Side-chain swaps in a nanobody against Bifidobacterium dephospho-CoA kinase

The target is dephospho-CoA kinase from Bifidobacterium, the enzyme that completes coenzyme A synthesis. The site spans helices, strands and loops in its C-terminal half, mixing acidic and hydrophobic side chains with exposed backbone. All structures and binding outcomes described here are computed, not measured.

Target sequence: MRIGLTGGIAAGKSTVAARLSELGALLIDYDALAHDVVRPGGVALPRIEVEFGSAVLNADGTLNRSWMADHVFGKDAQPDARARLDAIEHPLIYAEASLAEQLHPEARIIVHDVPLLAEVIDTIPFSFDHIITVEAPVCLRLERMTEERGMSLEQAEARIRHQSSEEERRAIADIVIDSVQPMARMMDQVNEVYQGFLAELDGAAA

Starting nanobody sequence: EVQLVESGGGVVQPGGSLRLSCVASRILISKKRMAWYRQTPGNQRDWLATIGGSDFTNYADSVKGRFTVSRDNAKNTVYLQMNSLRPEDTALYYCRDVKTSYWGQGTLVTVSS

The two are predicted to dock like this:
Amino acid sequence: MRIGLTGGIAAGKSTVAARLSELGALLIDYDALAHDVVRPGGVALPRIEVEFGSAVLNADGTLNRSWMADHVFGKDAQPDARARLDAIEHPLIYAEASLAEQLHPEARIIVHDVPLLAEVIDTIPFSFDHIITVEAPVCLRLERMTEERGMSLEQAEARIRHQSSEEERRAIADIVIDSVQPMARMMDQVNEVYQGFLAELDGAAA
Amino acid sequence: EVQLVESGGGVVQPGGSLRLSCVASRILISKKRMAWYRQTPGNQRDWLATIGGSDFTNYADSVKGRFTVSRDNAKNTVYLQMNSLRPEDTALYYCRDVKTSYWGQGTLVTVSS
């Protein structure tokens, strides 16, 4: 059974992911995969250099993160720069996710933790049996980013604008976990959802 | 190849009810995520409701408690039951297969006094 997990930035997705892993799911962390493909010697680096030129690499062959921040993610980047980068990275990330599944044939429940799932739902090559989104009000997410993570309000607001809206995430999901509820109740909901997945696999009526 | 056909739209008075249908062909809707949207002229499509595998449902706040999404696998059909209709619910209503981005042609609902 393949599960998609997404949520708003600072909405509590990592807490839900951790609980699902603790319950027995194989967790595939797409943020970790995104870093892996561009690490020193990473498979994406030669393709990024072809697309953006030699300035994307430092003298030692590592990714020039300062250049990327200015020319791909910065306000002065070409309008299509992010899309061109994604077109290189996404196929490689998806290949790594597929390999992770193949290396664990015993896994009954596999959770793809995809922060930007709503943005890629129609192109990601996986079919999900269920999609979970973790949500919280924007005001709470801003508070968590500014007070707990040390972002300026302007930085936090920009991060929210860069992501899909809560409505867009809810539209692709069949399960919504609201992280404003007390932690114990949220964990009970996650446990119930997981037990429902196990019952579906066993062919028992839930 | 895949087709989604909405029907059941029409003219209704405020406070009235309608049931919309979305019949799928060349796909089976069992275990698929299906969604309802609506659109007014000059605006983007607004999401209303999603029905997922094992019939989990979720709703936009604007319609929660008034609209109900359901499906009949034997008829390969998704329904949207709309109760307590208001003039602001006047729109073209679409169903969507969430994964494939296939859309129907829409069915018009007009709520007028």

Numbering is sequential along each chain and follows no antibody scheme. Swaps are always in the nanobody. Each design is built on and compared with the reference, the best design so far.

The first design changes threonine 50 to valine in CDR2, where the threonine hydrogen-bonds to the backbone of target Ala171. The swap is predicted to weaken binding greatly, and the starting sequence remains the reference. No reliable pose emerges. Valine has nearly the same shape but no hydroxyl, which suggests that the hydrogen bond matters.

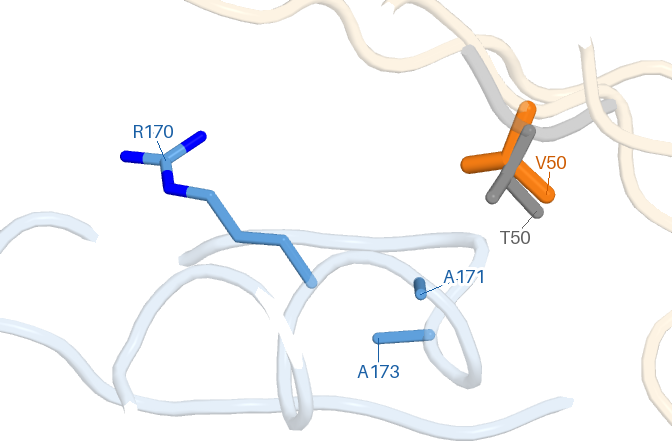
Threonine 50 to valine near target Arg170, Ala171 and Ala173, with the old side chain gray, the new one orange and target residues blue. Each close-up shows one of several predicted models, with close polar atoms joined by dashes; a bond that most other predictions lack is treated as absent in the text.

In CDR1, arginine 33 to histidine replaces a residue that hydrogen-bonds to the backbone of target Phe128 and Ile172 and rests against Ile131. This is predicted to strengthen binding greatly, and the design becomes the reference. His33 nestles against target His130, Ile131 and Asp174 and hydrogen-bonds to the aspartate. Nanobody Trp47 and Asn58 also gain hydrogen bonds, to target Glu167 and Arg170 respectively. The compact ring probably lets the surrounding surfaces seat better.

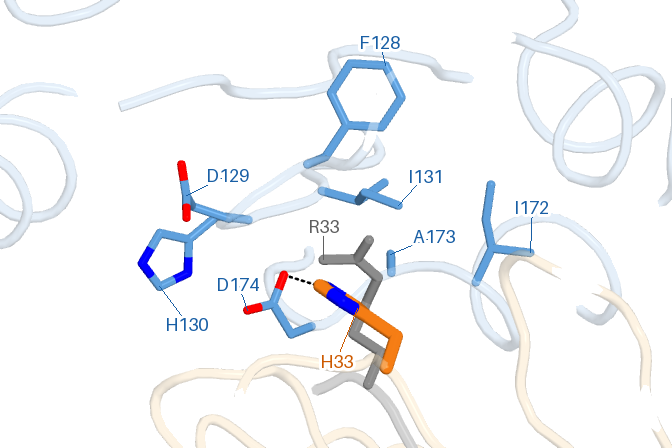
Arginine 33 to histidine, with target Phe128, His130, Ile131, Ile172 and Asp174.

The next design combines isoleucine 29 to phenylalanine, serine 30 to asparagine and phenylalanine 56 to arginine. The CDR1 pair has no lasting target contact, while Phe56 in CDR2 lies against target His130, Asp174 and Ile175. Together the swaps are predicted to strengthen binding, and all enter the reference. Positions 29 and 30 remain unengaged, and Arg56 lies along Asp174 and Ile175. A positive charge may suit this acidic neighborhood, but no swap can be credited individually.

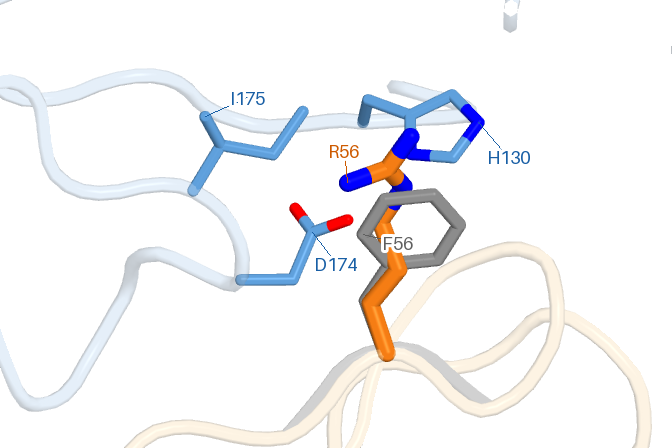
Phenylalanine 56 to arginine, with target His130, Asp174 and Ile175.

Histidine 33 to arginine, at the contact with target Asp174, is then paired with glycine 53 to serine and threonine 100 to serine. Gly53 in CDR2 grazes target Asp129, His130 and Asp174, and Thr100 in CDR3 grazes Asp122. The combination is predicted to weaken binding sharply and is discarded. Arg33 forms a salt bridge with Asp174, Ser53 bonds to the Asp129 backbone, and Ser100 loses touch. The hydrogen bonds that arrived with His33 disappear, as does the one from nanobody Ser54 to target Glu200, and these losses may outweigh the gains.

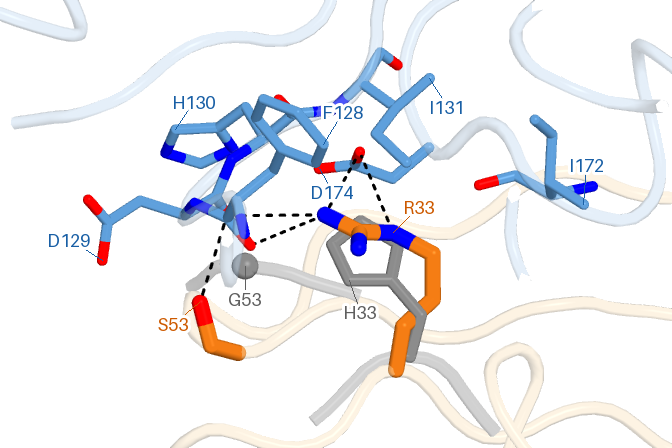
Histidine 33 to arginine and glycine 53 to serine, with target Phe128, Asp129, Ile172 and Asp174.

Another design carries glycine 53 to leucine, tyrosine 59 to arginine and serine 101 to leucine. Gly53 and Ser101 skim target Asp129 and Asp122 respectively, while the Tyr59 backbone hydrogen-bonds to target Arg170. These swaps are predicted to weaken binding considerably, so the reference stands. Arg59 keeps the backbone bond, but each leucine presses on an aspartate, a poor partner for a hydrocarbon. Nanobody His33 and Ser54 lose their hydrogen bonds, possibly because CDR2 is crowded.

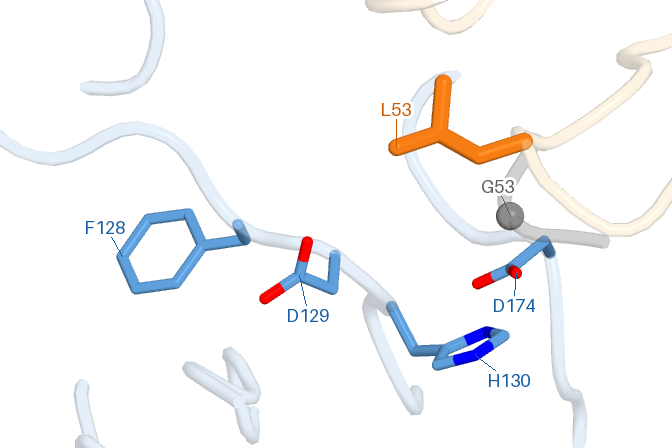
Glycine 53 to leucine, with target Asp129, His130 and Asp174.

Glycine 53 to serine returns alongside valine 98 to tryptophan and serine 101 to glycine. Val98 in CDR3 touches target Ile172, and the other two sit at the fringe of contact. The set is predicted to weaken binding markedly and is dropped. Trp98 reaches target Ile121 as well as Ile172, Ser53 again bonds to the Asp129 backbone, and nanobody Arg96 forms a salt bridge with target Asp122. However, nanobody Trp47 and Ser54 lose hydrogen bonds, and Lys64 approaches the like-charged target Arg170. The added bulk may disturb the overall fit.

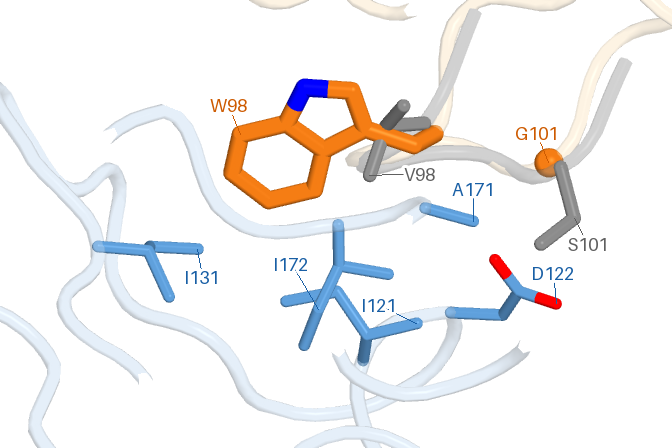
Valine 98 to tryptophan and serine 101 to glycine, with target Ile121, Asp122 and Ile172.

Threonine 57 to leucine alters a CDR2 residue that only brushes target Asp174. It is predicted to leave binding essentially unchanged and is not adopted. Leu57 is equally peripheral, which probably explains the tolerance, although nanobody Gly53 gains a backbone bond to target Asp129 and Arg56 reaches His130.

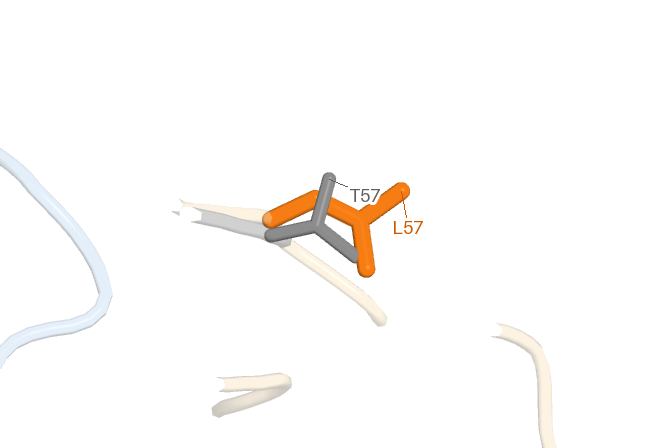
Threonine 57 to leucine, with no target residue near enough to draw.

Glycine 53 to isoleucine is tested alone, at the light contact with target Asp129, His130 and Asp174. The swap is predicted to weaken binding, and glycine stays. Ile53 leans on Asp129, while nanobody His33 trades its bond to Asp174 for one to the Phe128 backbone and Ser54 releases target Glu200. With the earlier designs, this suggests that position 53 has little room for a side chain.

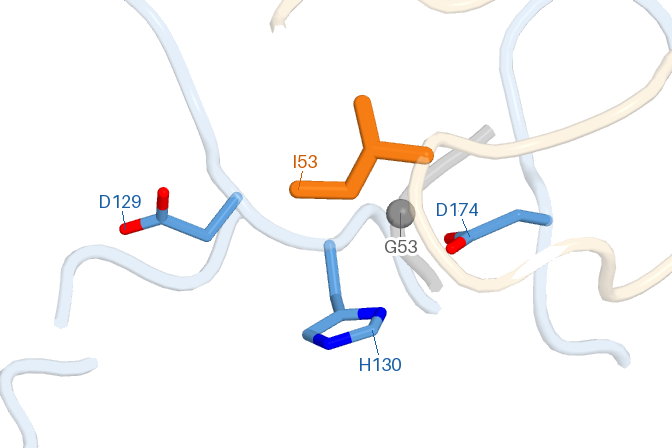
Glycine 53 to isoleucine, with target Asp129, His130 and Asp174.

The following design joins lysine 31 to isoleucine, histidine 33 to tyrosine and threonine 100 to lysine. Lys31 and Thr100 graze target Phe128 and Asp122 respectively, and His33 bonds to Asp174. The trio is predicted to weaken binding substantially and is set aside. Tyr33 keeps the histidine's contacts and adds bonds to the backbone of target His130 and Ile131, and nanobody Lys32 pairs with target Asp129. Ile31 and Lys100 make no lasting contact, and nanobody Trp47 loses its bond to target Glu167. The contacts do not readily explain so large a decline.

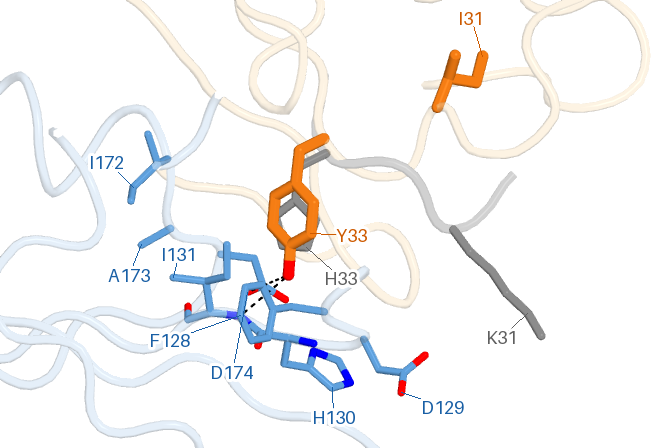
Histidine 33 to tyrosine and lysine 31 to isoleucine, with target Phe128, His130, Ile131 and Asp174.

Within CDR2, glycine 53 to glutamate accompanies serine 54 to alanine and arginine 56 to isoleucine. The original residues respectively skim target Asp129, hydrogen-bond to Glu200, and lie along Asp174 and Ile175. This design is predicted to weaken binding greatly, leaving the reference in place. Glu53 puts a negative charge against Asp129, Ala54 cannot make the serine's bond, and Ile56 touches His130, Asp174 and Ile175 without offering a positive charge. Any of these could contribute.

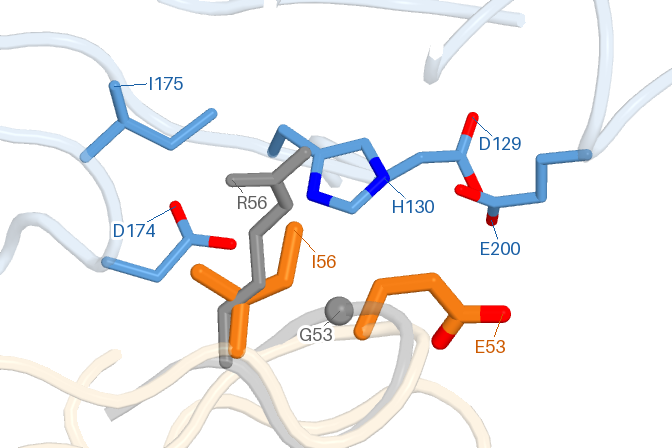
Arginine 56 to isoleucine and glycine 53 to glutamate, with target Asp129, Asp174, Ile175 and Glu200.

Threonine 57 to isoleucine revisits the marginal contact with target Asp174. Predicted binding is about the same, and threonine is retained. Like leucine, isoleucine hardly reaches the target, so this position appears to matter little despite small adjustments among its neighbors.

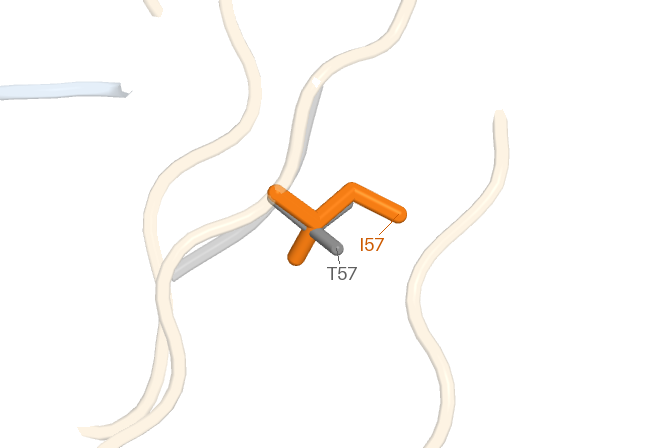
Threonine 57 to isoleucine, with no target residue within drawing range.

In CDR3, lysine 99 to arginine changes a residue that hydrogen-bonds to the backbone of target Ile121 and Ile124 and lies against Ile121. The swap is predicted to have little effect and is not carried forward. Arg99 preserves these contacts and adds bonds to Ser127 and the Phe126 backbone. Either long, positive side chain seems able to satisfy this loop's carbonyl oxygens.

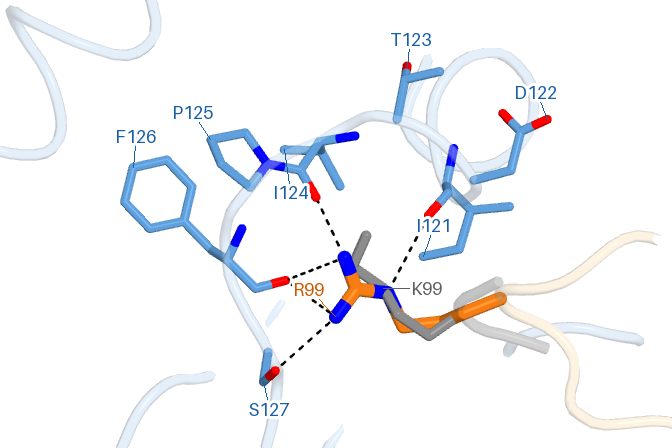
Lysine 99 to arginine, with target Ile121, Ile124, Phe126 and Ser127.

Serine 54 to arginine replaces the hydroxyl that bonds to target Glu200. It is predicted to weaken binding, and serine is kept. Arg54 does form a salt bridge with Glu200 and also contacts His130. An exposed ion pair may not repay the cost of ordering such a flexible side chain.

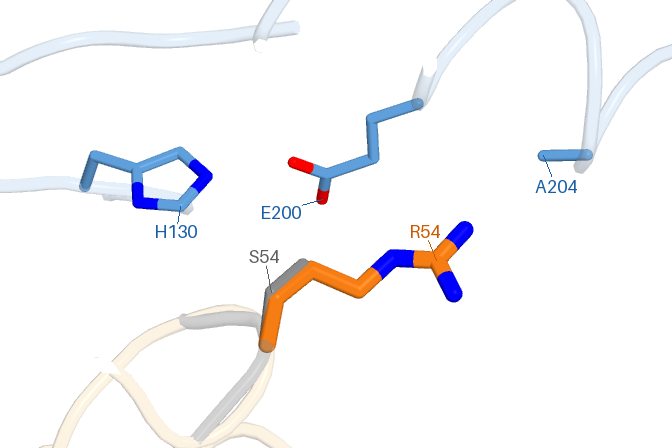
Serine 54 to arginine, with target His130, Glu200 and Ala204.

Histidine 33 to threonine, tyrosine 59 to arginine and lysine 99 to asparagine come next. The original residues hydrogen-bond respectively to target Asp174, Arg170 and the backbone of Ile121 and Ile124. Changing them together is predicted to weaken binding severely, and the reference holds. The complex has no dependable pose. The shorter side chains at 33 and 99 may fall short of their partners, but the effects cannot be separated.

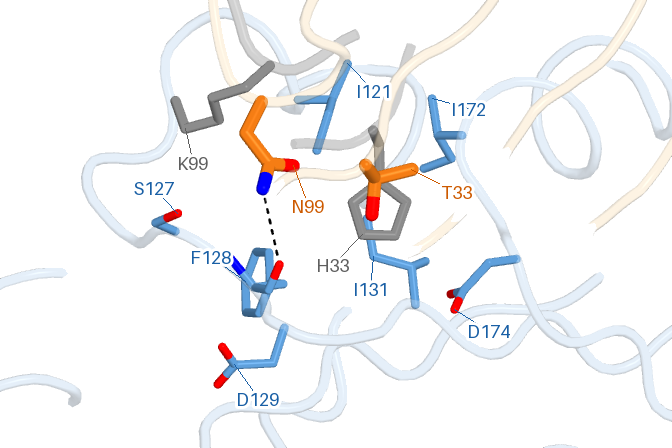
Lysine 99 to asparagine and histidine 33 to threonine, with target Ile121, Ile131 and Asp174.

Lysine 99 to tyrosine puts an aromatic ring where the amine meets the backbone of target Ile121 and Ile124. The swap is predicted to weaken binding greatly and is discarded. The pose shifts, Tyr99 finds no stable contact, and nanobody His33 moves away from target His130 and Asp174. The lysine therefore seems to help hold the whole nanobody in position.

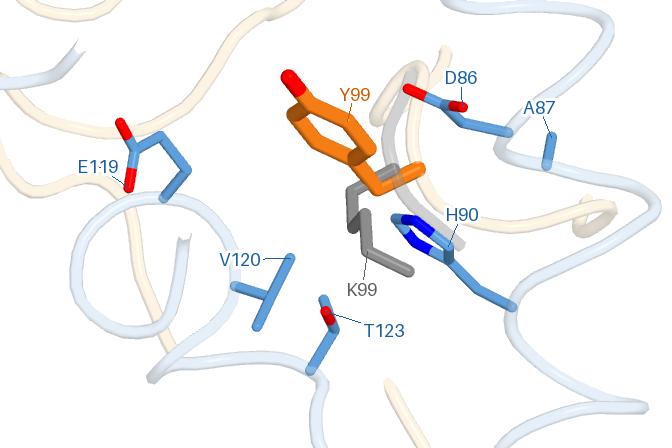
Lysine 99 to tyrosine, with the reference overlaid on the variant's pose near target His90, Glu119, Val120 and Thr123.

Lysine 99 to isoleucine places a branched hydrocarbon at the same backbone contact. This too is predicted to weaken binding sharply, so lysine stays. Ile99 touches target Ile121 but cannot donate side-chain hydrogen bonds, and nanobody Trp47 loses its bond to target Glu167. Hydrophobic contact apparently cannot replace the charged tip.

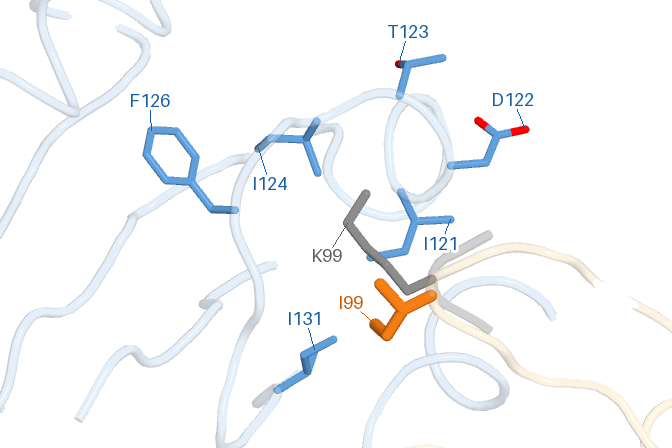
Lysine 99 to isoleucine, with target Ile121, Ile124 and Phe126.

Glycine 52 to leucine adds a side chain where CDR2 passes lightly over target Asp174. The change is predicted to weaken binding severely and is not kept. No convincing pose is found, probably because leucine does not fit where the backbone approaches so closely.

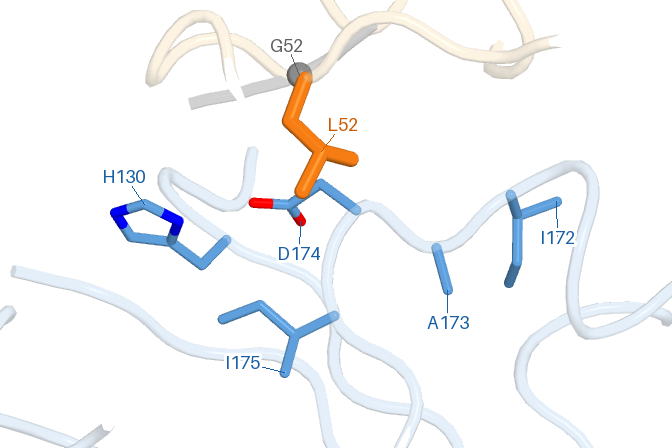
Glycine 52 to leucine, overlaid on the reference pose near target His130, Ala173 and Asp174.

Lysine 31 to aspartate reverses the charge of a CDR1 residue that grazes target Phe128. It is predicted to strengthen binding and joins the reference. Asp31 only skims target Ser127, while nanobody Ser101 settles against target Asp122 and Lys99 loses its packing with Ile121. These small changes do not explain the gain.

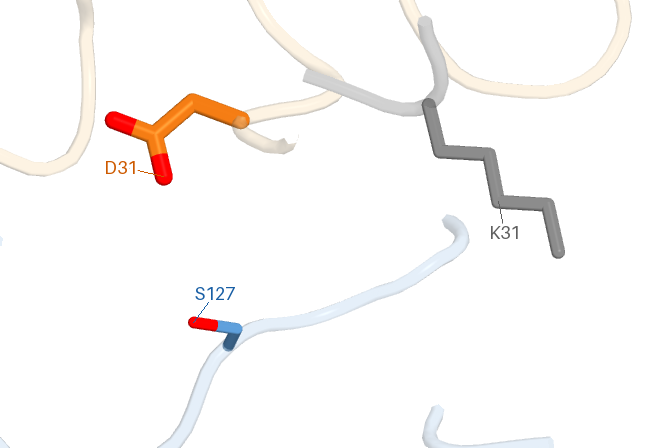
Lysine 31 to aspartate beside target Ser127, with the previous reference overlaid on the variant's pose.

This last design is the best overall and is predicted to bind far more strongly than the start, with a confidently modelled interface. It carries Phe29, Asn30, Asp31, His33 and Arg56.

Final nanobody sequence: EVQLVESGGGVVQPGGSLRLSCVASRILFNDKHMAWYRQTPGNQRDWLATIGGSDRTNYADSVKGRFTVSRDNAKNTVYLQMNSLRPEDTALYYCRDVKTSYWGQGTLVTVSS

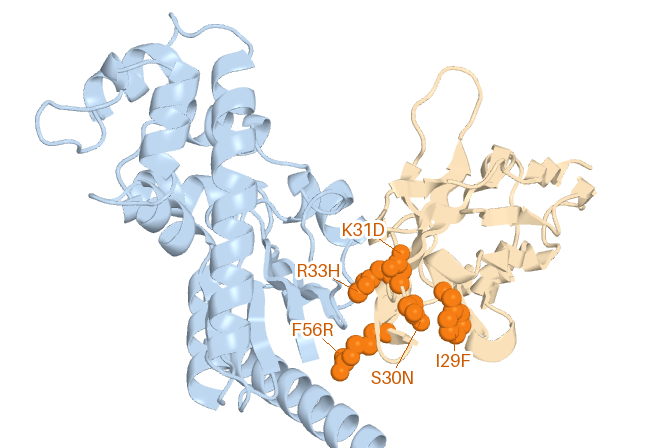
The final complex, with the target pale blue, the nanobody pale orange and side chains that differ from the start as orange spheres.

Against this target, the predictions favor well-fitted hydrogen-bond donors: histidine at nanobody position 33 for target Asp174, threonine at 50 for the Ala171 backbone, serine at 54 for Glu200, and lysine or arginine at 99 for the Ile121 and Ile124 backbone. Nanobody Trp47, Asn58 and Tyr59 engage the target from Glu167 to Val176, Val98 covers Ile172, and Arg56 lies over Asp174 and Ile175, although none was tested alone. Aspartate is preferred to lysine at 31 for unclear reasons, and position 57 is tolerant. The predictions argue against replacing glycine at 52 or 53, removing the hydroxyl at 50 or the charge at 99, and using arginine at 33 or 54, where even a salt bridge to this acidic surface brings no benefit.